Designing a minibinder against a limpet thyroglobulin type-1 domain protein

How can a helical binder grip a surface made largely of loops? This site, on a thyroglobulin type-1 domain-containing protein from Patellogastropoda, mixes greasy side chains that favor burial with backbone groups that need hydrogen-bond partners once water is displaced.

Target sequence: MKVLLLIFAAAWGASEAIQCTPGICAAVSCVSALNCNGRVENNGGFCGCCPVCITQLAEKESCLQTAFIGIPNNAECGPGLTCDKSSFTCVKTQAKREDDFPSCADARKVFLDQKQNGGILLGAEEPKCDSDGTYSAVQCIGSQCHCTSAGGKNLGYPVNRGLTQGMDCKCARDQDTYAKTGLIGKLFYCGPNGNYRNYQCVGSVCWCKDSNGKQVGQSINIGLLSTLHCAA

Starting binder, the first parent sequence: MFEKFREIFEKMMKSKDLKEQIPYILEMQEMTKEMKRELERKENPSEEDQMMYAMMLQMYREAVREFFRRMREEKRRRRQ

This is the structural model for those sequences.
Amino acid sequence: MKVLLLIFAAAWGASEAIQCTPGICAAVSCVSALNCNGRVENNGGFCGCCPVCITQLAEKESCLQTAFIGIPNNAECGPGLTCDKSSFTCVKTQAKREDDFPSCADARKVFLDQKQNGGILLGAEEPKCDSDGTYSAVQCIGSQCHCTSAGGKNLGYPVNRGLTQGMDCKCARDQDTYAKTGLIGKLFYCGPNGNYRNYQCVGSVCWCKDSNGKQVGQSINIGLLSTLHCAA
Amino acid sequence: MFEKFREIFEKMMKSKDLKEQIPYILEMQEMTKEMKRELERKENPSEEDQMMYAMMLQMYREAVREFFRRMREEKRRRRQ
């Protein structure tokens, strides 16, 4: 077992040398998606560098090719359809789609109408919306706040309402966006409030991160961690 | 978790029934997702932790690749 792990460590290290680095897309040649008879995904292909055409599968059409996450595929069940896990065919969605959530503006309107006409339900909270009408990243109910996607999905990372200073949920949101691609290879090291941590250690190597999760400065040995002064 | 993951992988690889293989792969998928979440919550994940996840991910991908290879072979056999 340990010998196999050591061999795998060497392979893993070599794999990291060819991973998606900043700027890798400048070296990628994309195939045209201009004549797409399906949905154009602008961040597809190698490292998400290219627009790709995603074939829309019809009702009752086989979706087995899409059944396993982490495997590249250029197909999905069409609008209003979901891949049934029993038959592996596309079936009509039953209120599981993200687009069944109200917009933040609509949810806020419903809350305000309810408050005006029937009083406040115990524990109800007005949704916080950004200027574009999407949900603000931090939503609160009572004494706790959590991370929320722009579409209104609860992403977790609960914190006490008094402890939300600097909470931006960028890591939690990036984690959710990545999960929607069906890929699983990338790791997201989020702090307890859904932010990217301002530093990261893996084994004996540590480094600073900015609020977008990108490395800032050089890596150091963990024995020198006291010398690492990362911006808040 | 890795011991159980290896057992499921071996059962999937030894299985002769394509329908039986799907639930094994789906269980491996869920275990890989759980390991990913566990690793992501660590403040200082070890190199061994990252290695374990990489190995689980590679085994899961191999199981899926082998399943579809067997599916293509079965389709070819049915045409004959």

All structures here are computed, so every effect on binding is a prediction rather than a measurement. Mutations always refer to the binder.

1. What follows from I25R and K36F in helix 2, where I25 touches target F68, and K36 touches target I184 and hydrogen-bonds to the target K186 backbone? Prediction: The pair is expected to hurt greatly, and no reliable pose emerges. Burying a charge or losing lysine's hydrogen bond could be responsible.

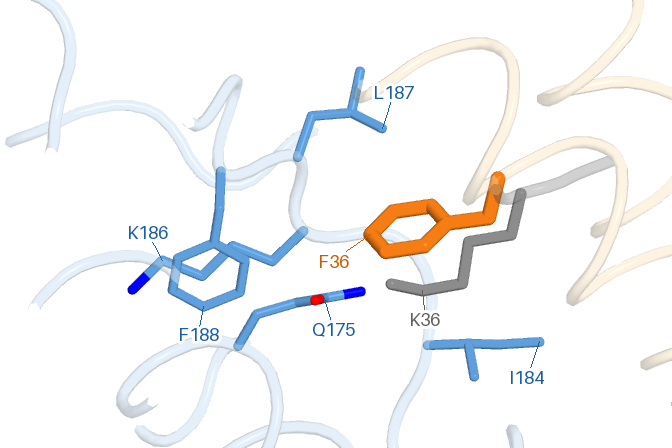
K36F near target I184 and K186, with the old side chain gray, the new one orange and target residues blue. Throughout, dashed lines are the polar contacts of just the one model drawn; some don't hold up in repeat predictions, and the text doesn't count them.

2. How about K42W, at a loop residue grazing target Y189, with F67V, at a helix 3 ring resting against target L64 and F68? Prediction: This variant is expected to hurt. Its placement is uncertain, but valine may be too short to cover that hydrophobic patch.

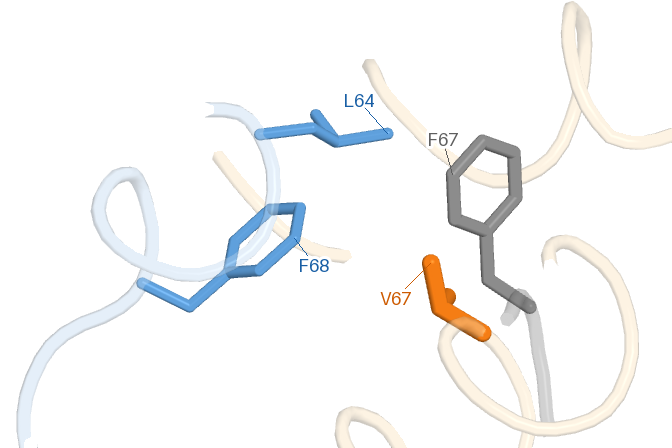
F67V beside target L64 and F68.

3. Binder L26 and F67 both touch target F68, while E40 in helix 2 hydrogen-bonds to target Q175 and the F188 backbone. What do L26F, E40Y and F67M do? Prediction: They are expected to hurt, leaving no trustworthy pose. Tyrosine may fit glutamate's polar niche poorly, though no mutation is isolated.

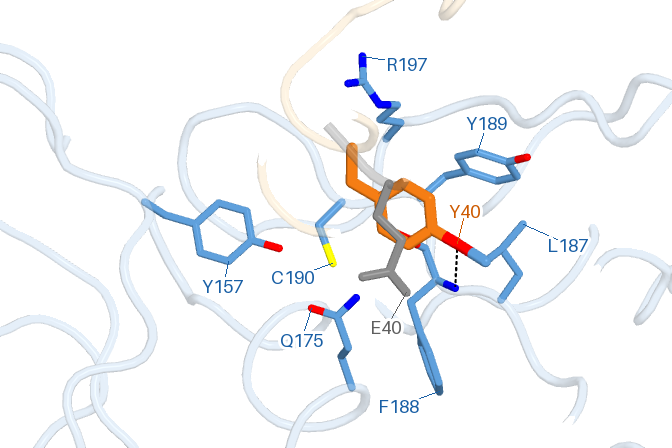
E40Y near target Q175, L187 and F188.

4. What if E40F goes into that niche alongside Q29E, where helix 2's glutamine touches target I69 and bonds to its backbone? Prediction: Expect this to hurt badly. No dependable structure shows why, but phenylalanine cannot replace glutamate's hydrogen bonds.

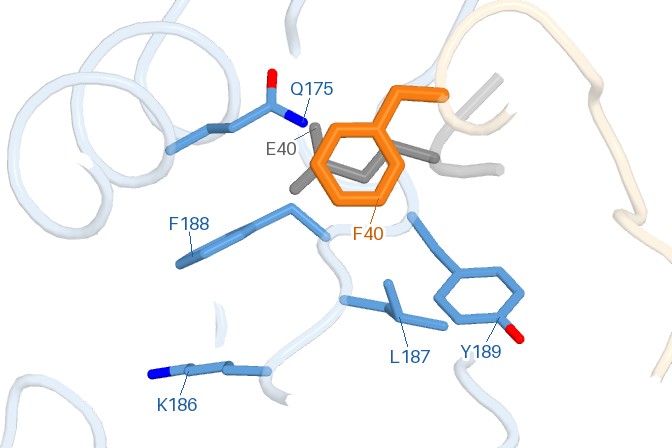
E40F near target Q175 and F188.

5. In helix 3, Y53 touches target L187 and bonds to the target I184 backbone, and A54 touches target W12. What happens when Q29E accompanies Y53F and A54Y? Prediction: The combination is expected to help greatly and becomes the parent sequence. E29 keeps glutamine's contacts, while F53 retains target L187 without the hydrogen bond. Y54 reaches target I18, C20, G185 and L187 and bonds to the G185 backbone. Filling that space plausibly drives the gain, though the mutations share the credit.

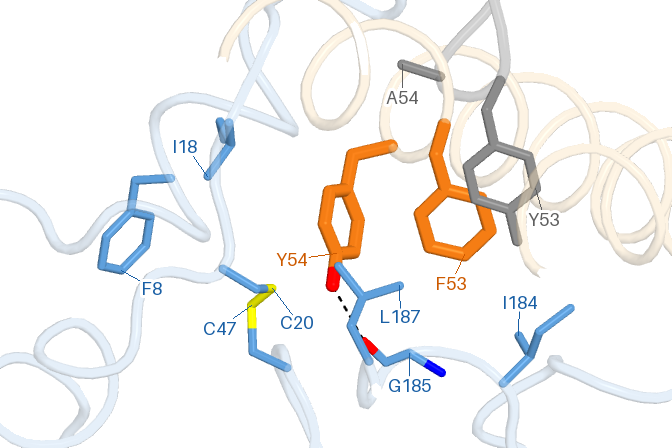
A54Y and Y53F among target I18, C20, I184, G185 and L187.

6. Binder K36 now bonds to the target I184 and K186 backbones, while E47 in helix 3 skims target V202, G203 and V205. How do K36H and E47F fare? Prediction: They are expected to hurt severely. H36 keeps the bond to target K186 but not I184. F47 meets target G203, whose backbone bond to binder P45 disappears, suggesting a disturbed loop.

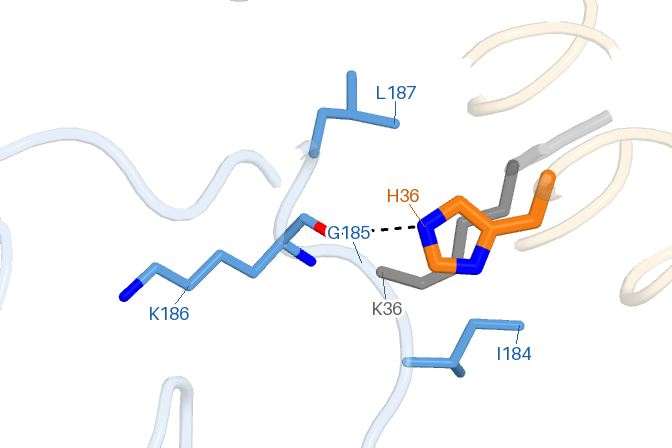
K36H beside target I184 and K186.

7. What about L57I and Q58Y in helix 3, where L57 touches target I184 and Q58 has no regular partner? Prediction: Little change is expected, and the parent sequence stays. Both new residues reach target W12, and I57 keeps target I184, but binder Y54 loses target G185. Gains and losses may cancel.

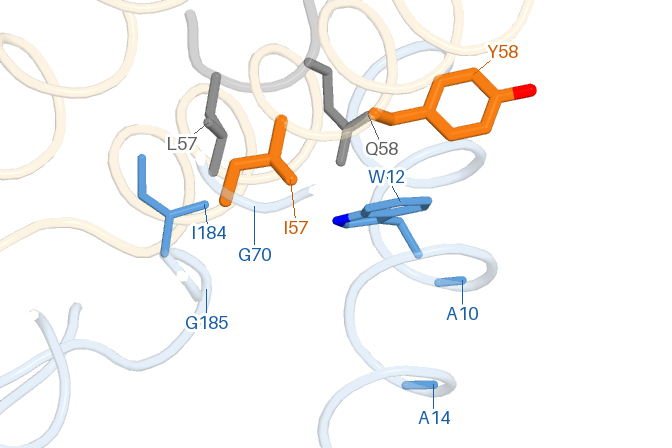
L57I and Q58Y near target W12 and I184.

8. With E40 bonded to target Q175 and F188, and F53 against target L187, what do E40K and F53R bring? Prediction: These mutations are expected to hurt greatly, and the pose is unresolved. Lysine cannot accept hydrogen bonds as glutamate does, and arginine probably suits a greasy neighbor poorly.

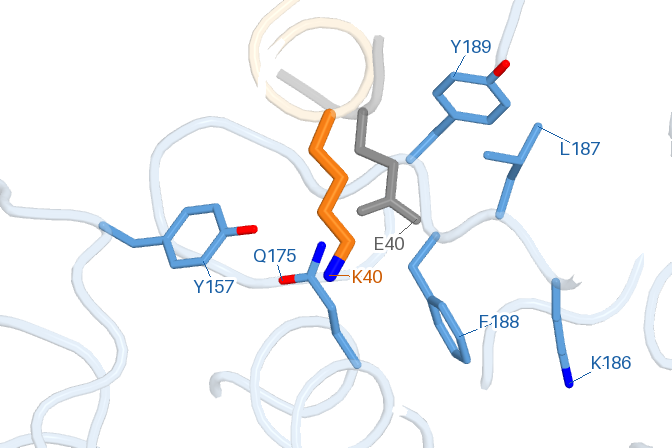
E40K near target Q175 and F188, with the variant laid onto the parent's pose.

9. Binder F68 in helix 3 touches target L64, Q65 and F68. What if F68R joins K36M, at the backbone-bonding lysine, and Q58Y, at the unpartnered glutamine? Prediction: The set is expected to hurt. R68 bonds to target N73 and the Q65 and P72 backbones, and Y58 meets target W12, but M36 hardly reaches the target. The new bonds may not repay the lost lysine and aromatic contacts.

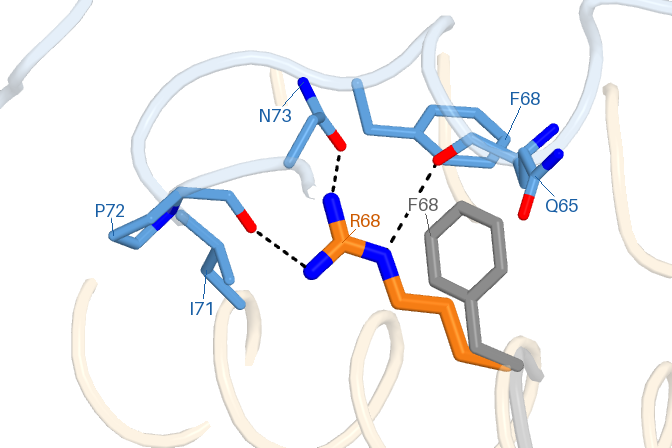
F68R near target Q65, P72 and N73, with the old binder laid onto the new pose.

10. Binder E29 bonds to the target I69 backbone, loop residue E43 brushes target R197, and M71 in helix 3 touches target L64. What comes of E29D, E43D and M71D? Prediction: Together they are expected to hurt. D43 gains a salt bridge to target R197, but D29 loses its hydrogen bond and D71 disengages. Aspartate may be too short at 29 and too polar at 71.

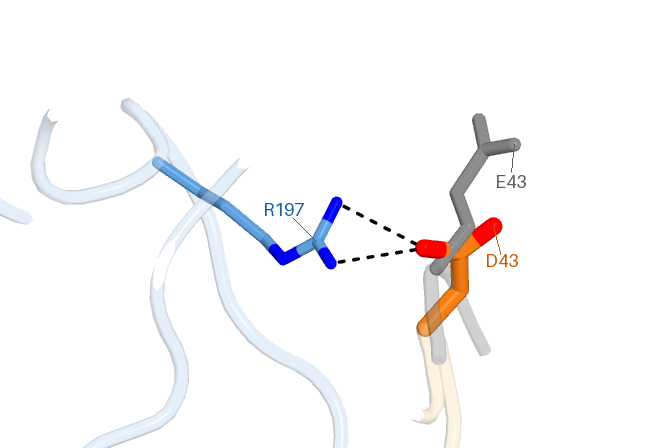
E43D beside target R197.

11. How do L57V, beside target I184, and Q58R, at the unpartnered position, compare with the parent sequence? Prediction: Binding is expected to stay about level, so neither is kept. V57 touches target I184 and G185, and R58 remains free. Small gains elsewhere may offset hydrogen bonds lost by binder K36 and Y54.

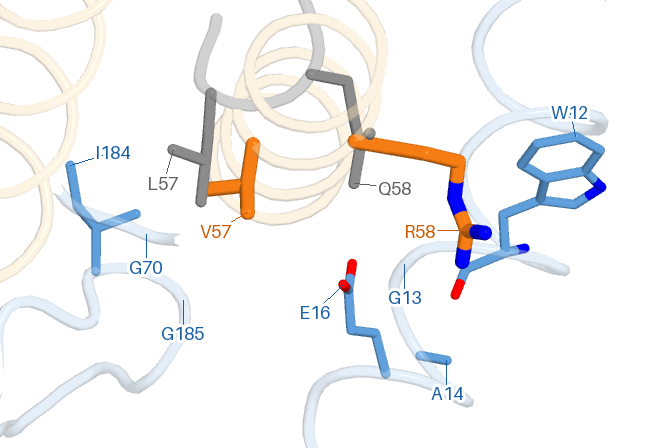
L57V and Q58R near target W12, I184 and G185.

12. What if K36L and E40M replace the residues bonding to the target's I184–F188 backbone, while V64I alters a helix 3 contact with target F68 and I71? Prediction: This is expected to hurt sharply, with no credible pose. Losing the polar anchors is a likely cause, although V64I could contribute.

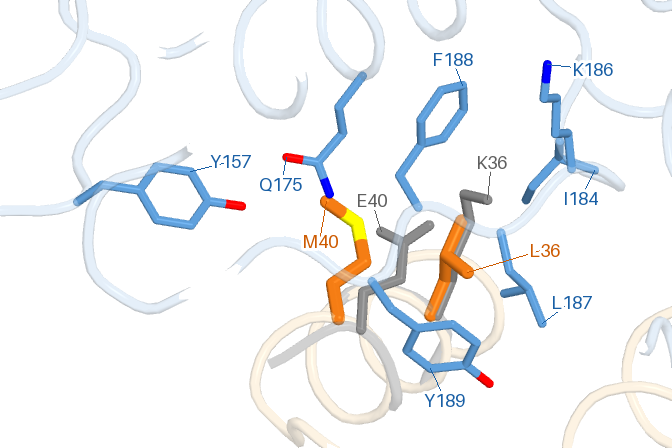
E40M and K36L near target Q175, K186 and F188, with the variant laid onto the parent's pose.

13. In helix 3, R61 touches target I71 and bonds to the target G70 backbone, while binder F68 meets target L64, Q65 and F68. What do R61Q and F68I do? Prediction: The pair is expected to help and is carried into the parent sequence. Q61 preserves arginine's contacts, and I68 keeps target L64 and Q65. Binder F67 and M71 gain target F88, though binder E29 loses its hydrogen bond. Smaller side chains may let the helix settle more favorably.

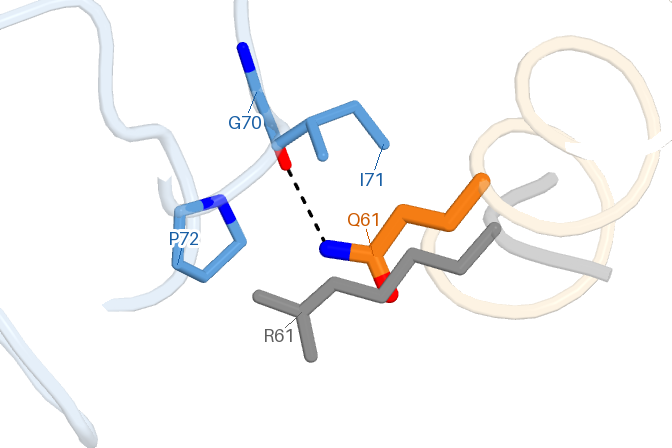
R61Q beside target G70, I71 and P72.

14. Binder E40 holds its polar niche, M51 in helix 3 touches target L5, and Y54 now bonds to the target C20 and G185 backbones. What follows from E40Q, M51L and Y54K? Prediction: The variant is expected to hurt greatly. Q40 and L51 keep their predecessors' contacts, whereas K54 finds no lasting partner, making the missing tyrosine the likeliest cause.

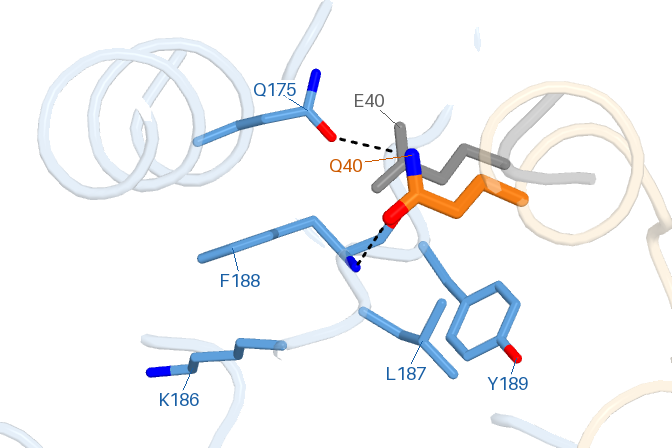
E40Q near target Q175, L187 and F188.

15. Helix 2's K33 touches target I69, helix 3's Q50 bonds to target Y189, and binder F53 covers target I184 and L187. How do K33M, Q50L and F53M fare? Prediction: Expect them to hurt badly. M33 adds target I184, but L50 touches target Q19 and V202 without the hydrogen bond, and M53 only grazes the target. Either loss could matter.

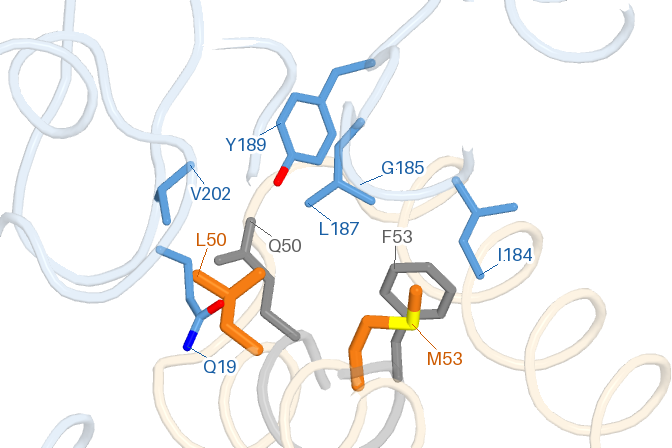
Q50L and F53M near target I184, L187, Y189 and V202.

16. Binder E29 touches target I69, L39 in helix 2 touches target L187 and Y189, and binder Q50 bonds to that tyrosine. What about E29F, L39M and Q50N? Prediction: They are expected to hurt severely. F29 shifts to target I184, and both M39 and N50 lose target Y189. Asparagine may be too short to make glutamine's bond, though its effect is not isolated.

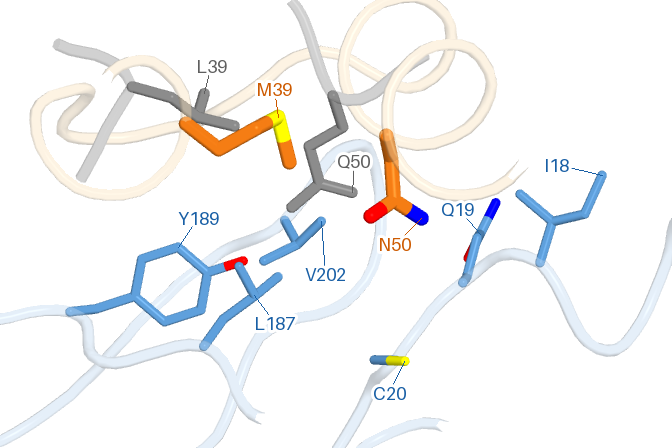
Q50N and L39M near target Q19, L187, Y189 and V202.

The best design overall is variant 13, which carries Q29E, Y53F, A54Y, R61Q and F68I. Its interface is modeled with confidence, and it is predicted to bind far better than the start.

Final sequence: MFEKFREIFEKMMKSKDLKEQIPYILEMEEMTKEMKRELERKENPSEEDQMMFYMMLQMYQEAVREFIRRMREEKRRRRQ

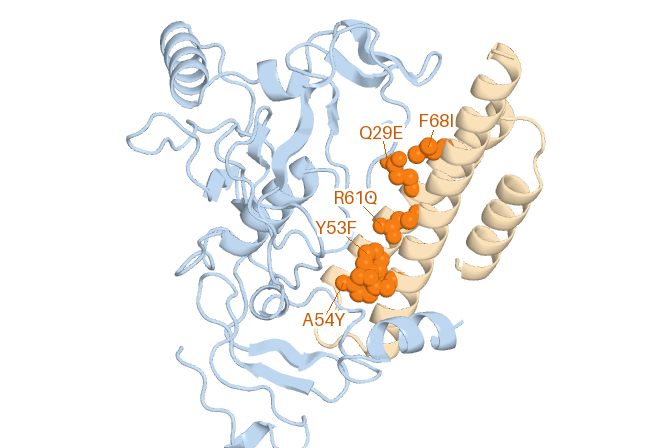
The final complex, with the target pale blue, the binder pale orange and side chains that differ from the start as orange spheres.

The predictions favor hydrogen bonds to the target's backbone, surrounded by hydrophobic contact. On the binder, that means tyrosine at 54 reaching target C20 and G185, lysine at 36 for target I184 and K186, and glutamate at 40 for target Q175 and F188, although glutamine there makes the same contacts. Binder Q50 and L39 hold target Y189, and binder Q61 bonds to target G70. Nonpolar side chains supply the rest: binder F53 and an aliphatic residue at 57 cover target I184, while binder I25, L26, V64, F67, I68 and M71 cover the patch around target L64, F68 and F88. Binder position 58 appears tolerant.

The predictions disfavor nonpolar replacements at binder 36 and 40, positive charge at 40, 53 or 54, shorter side chains at 50, and trading hydrophobic contact for new polar bonds. Because every variant combines mutations, each of these preferences is an inference.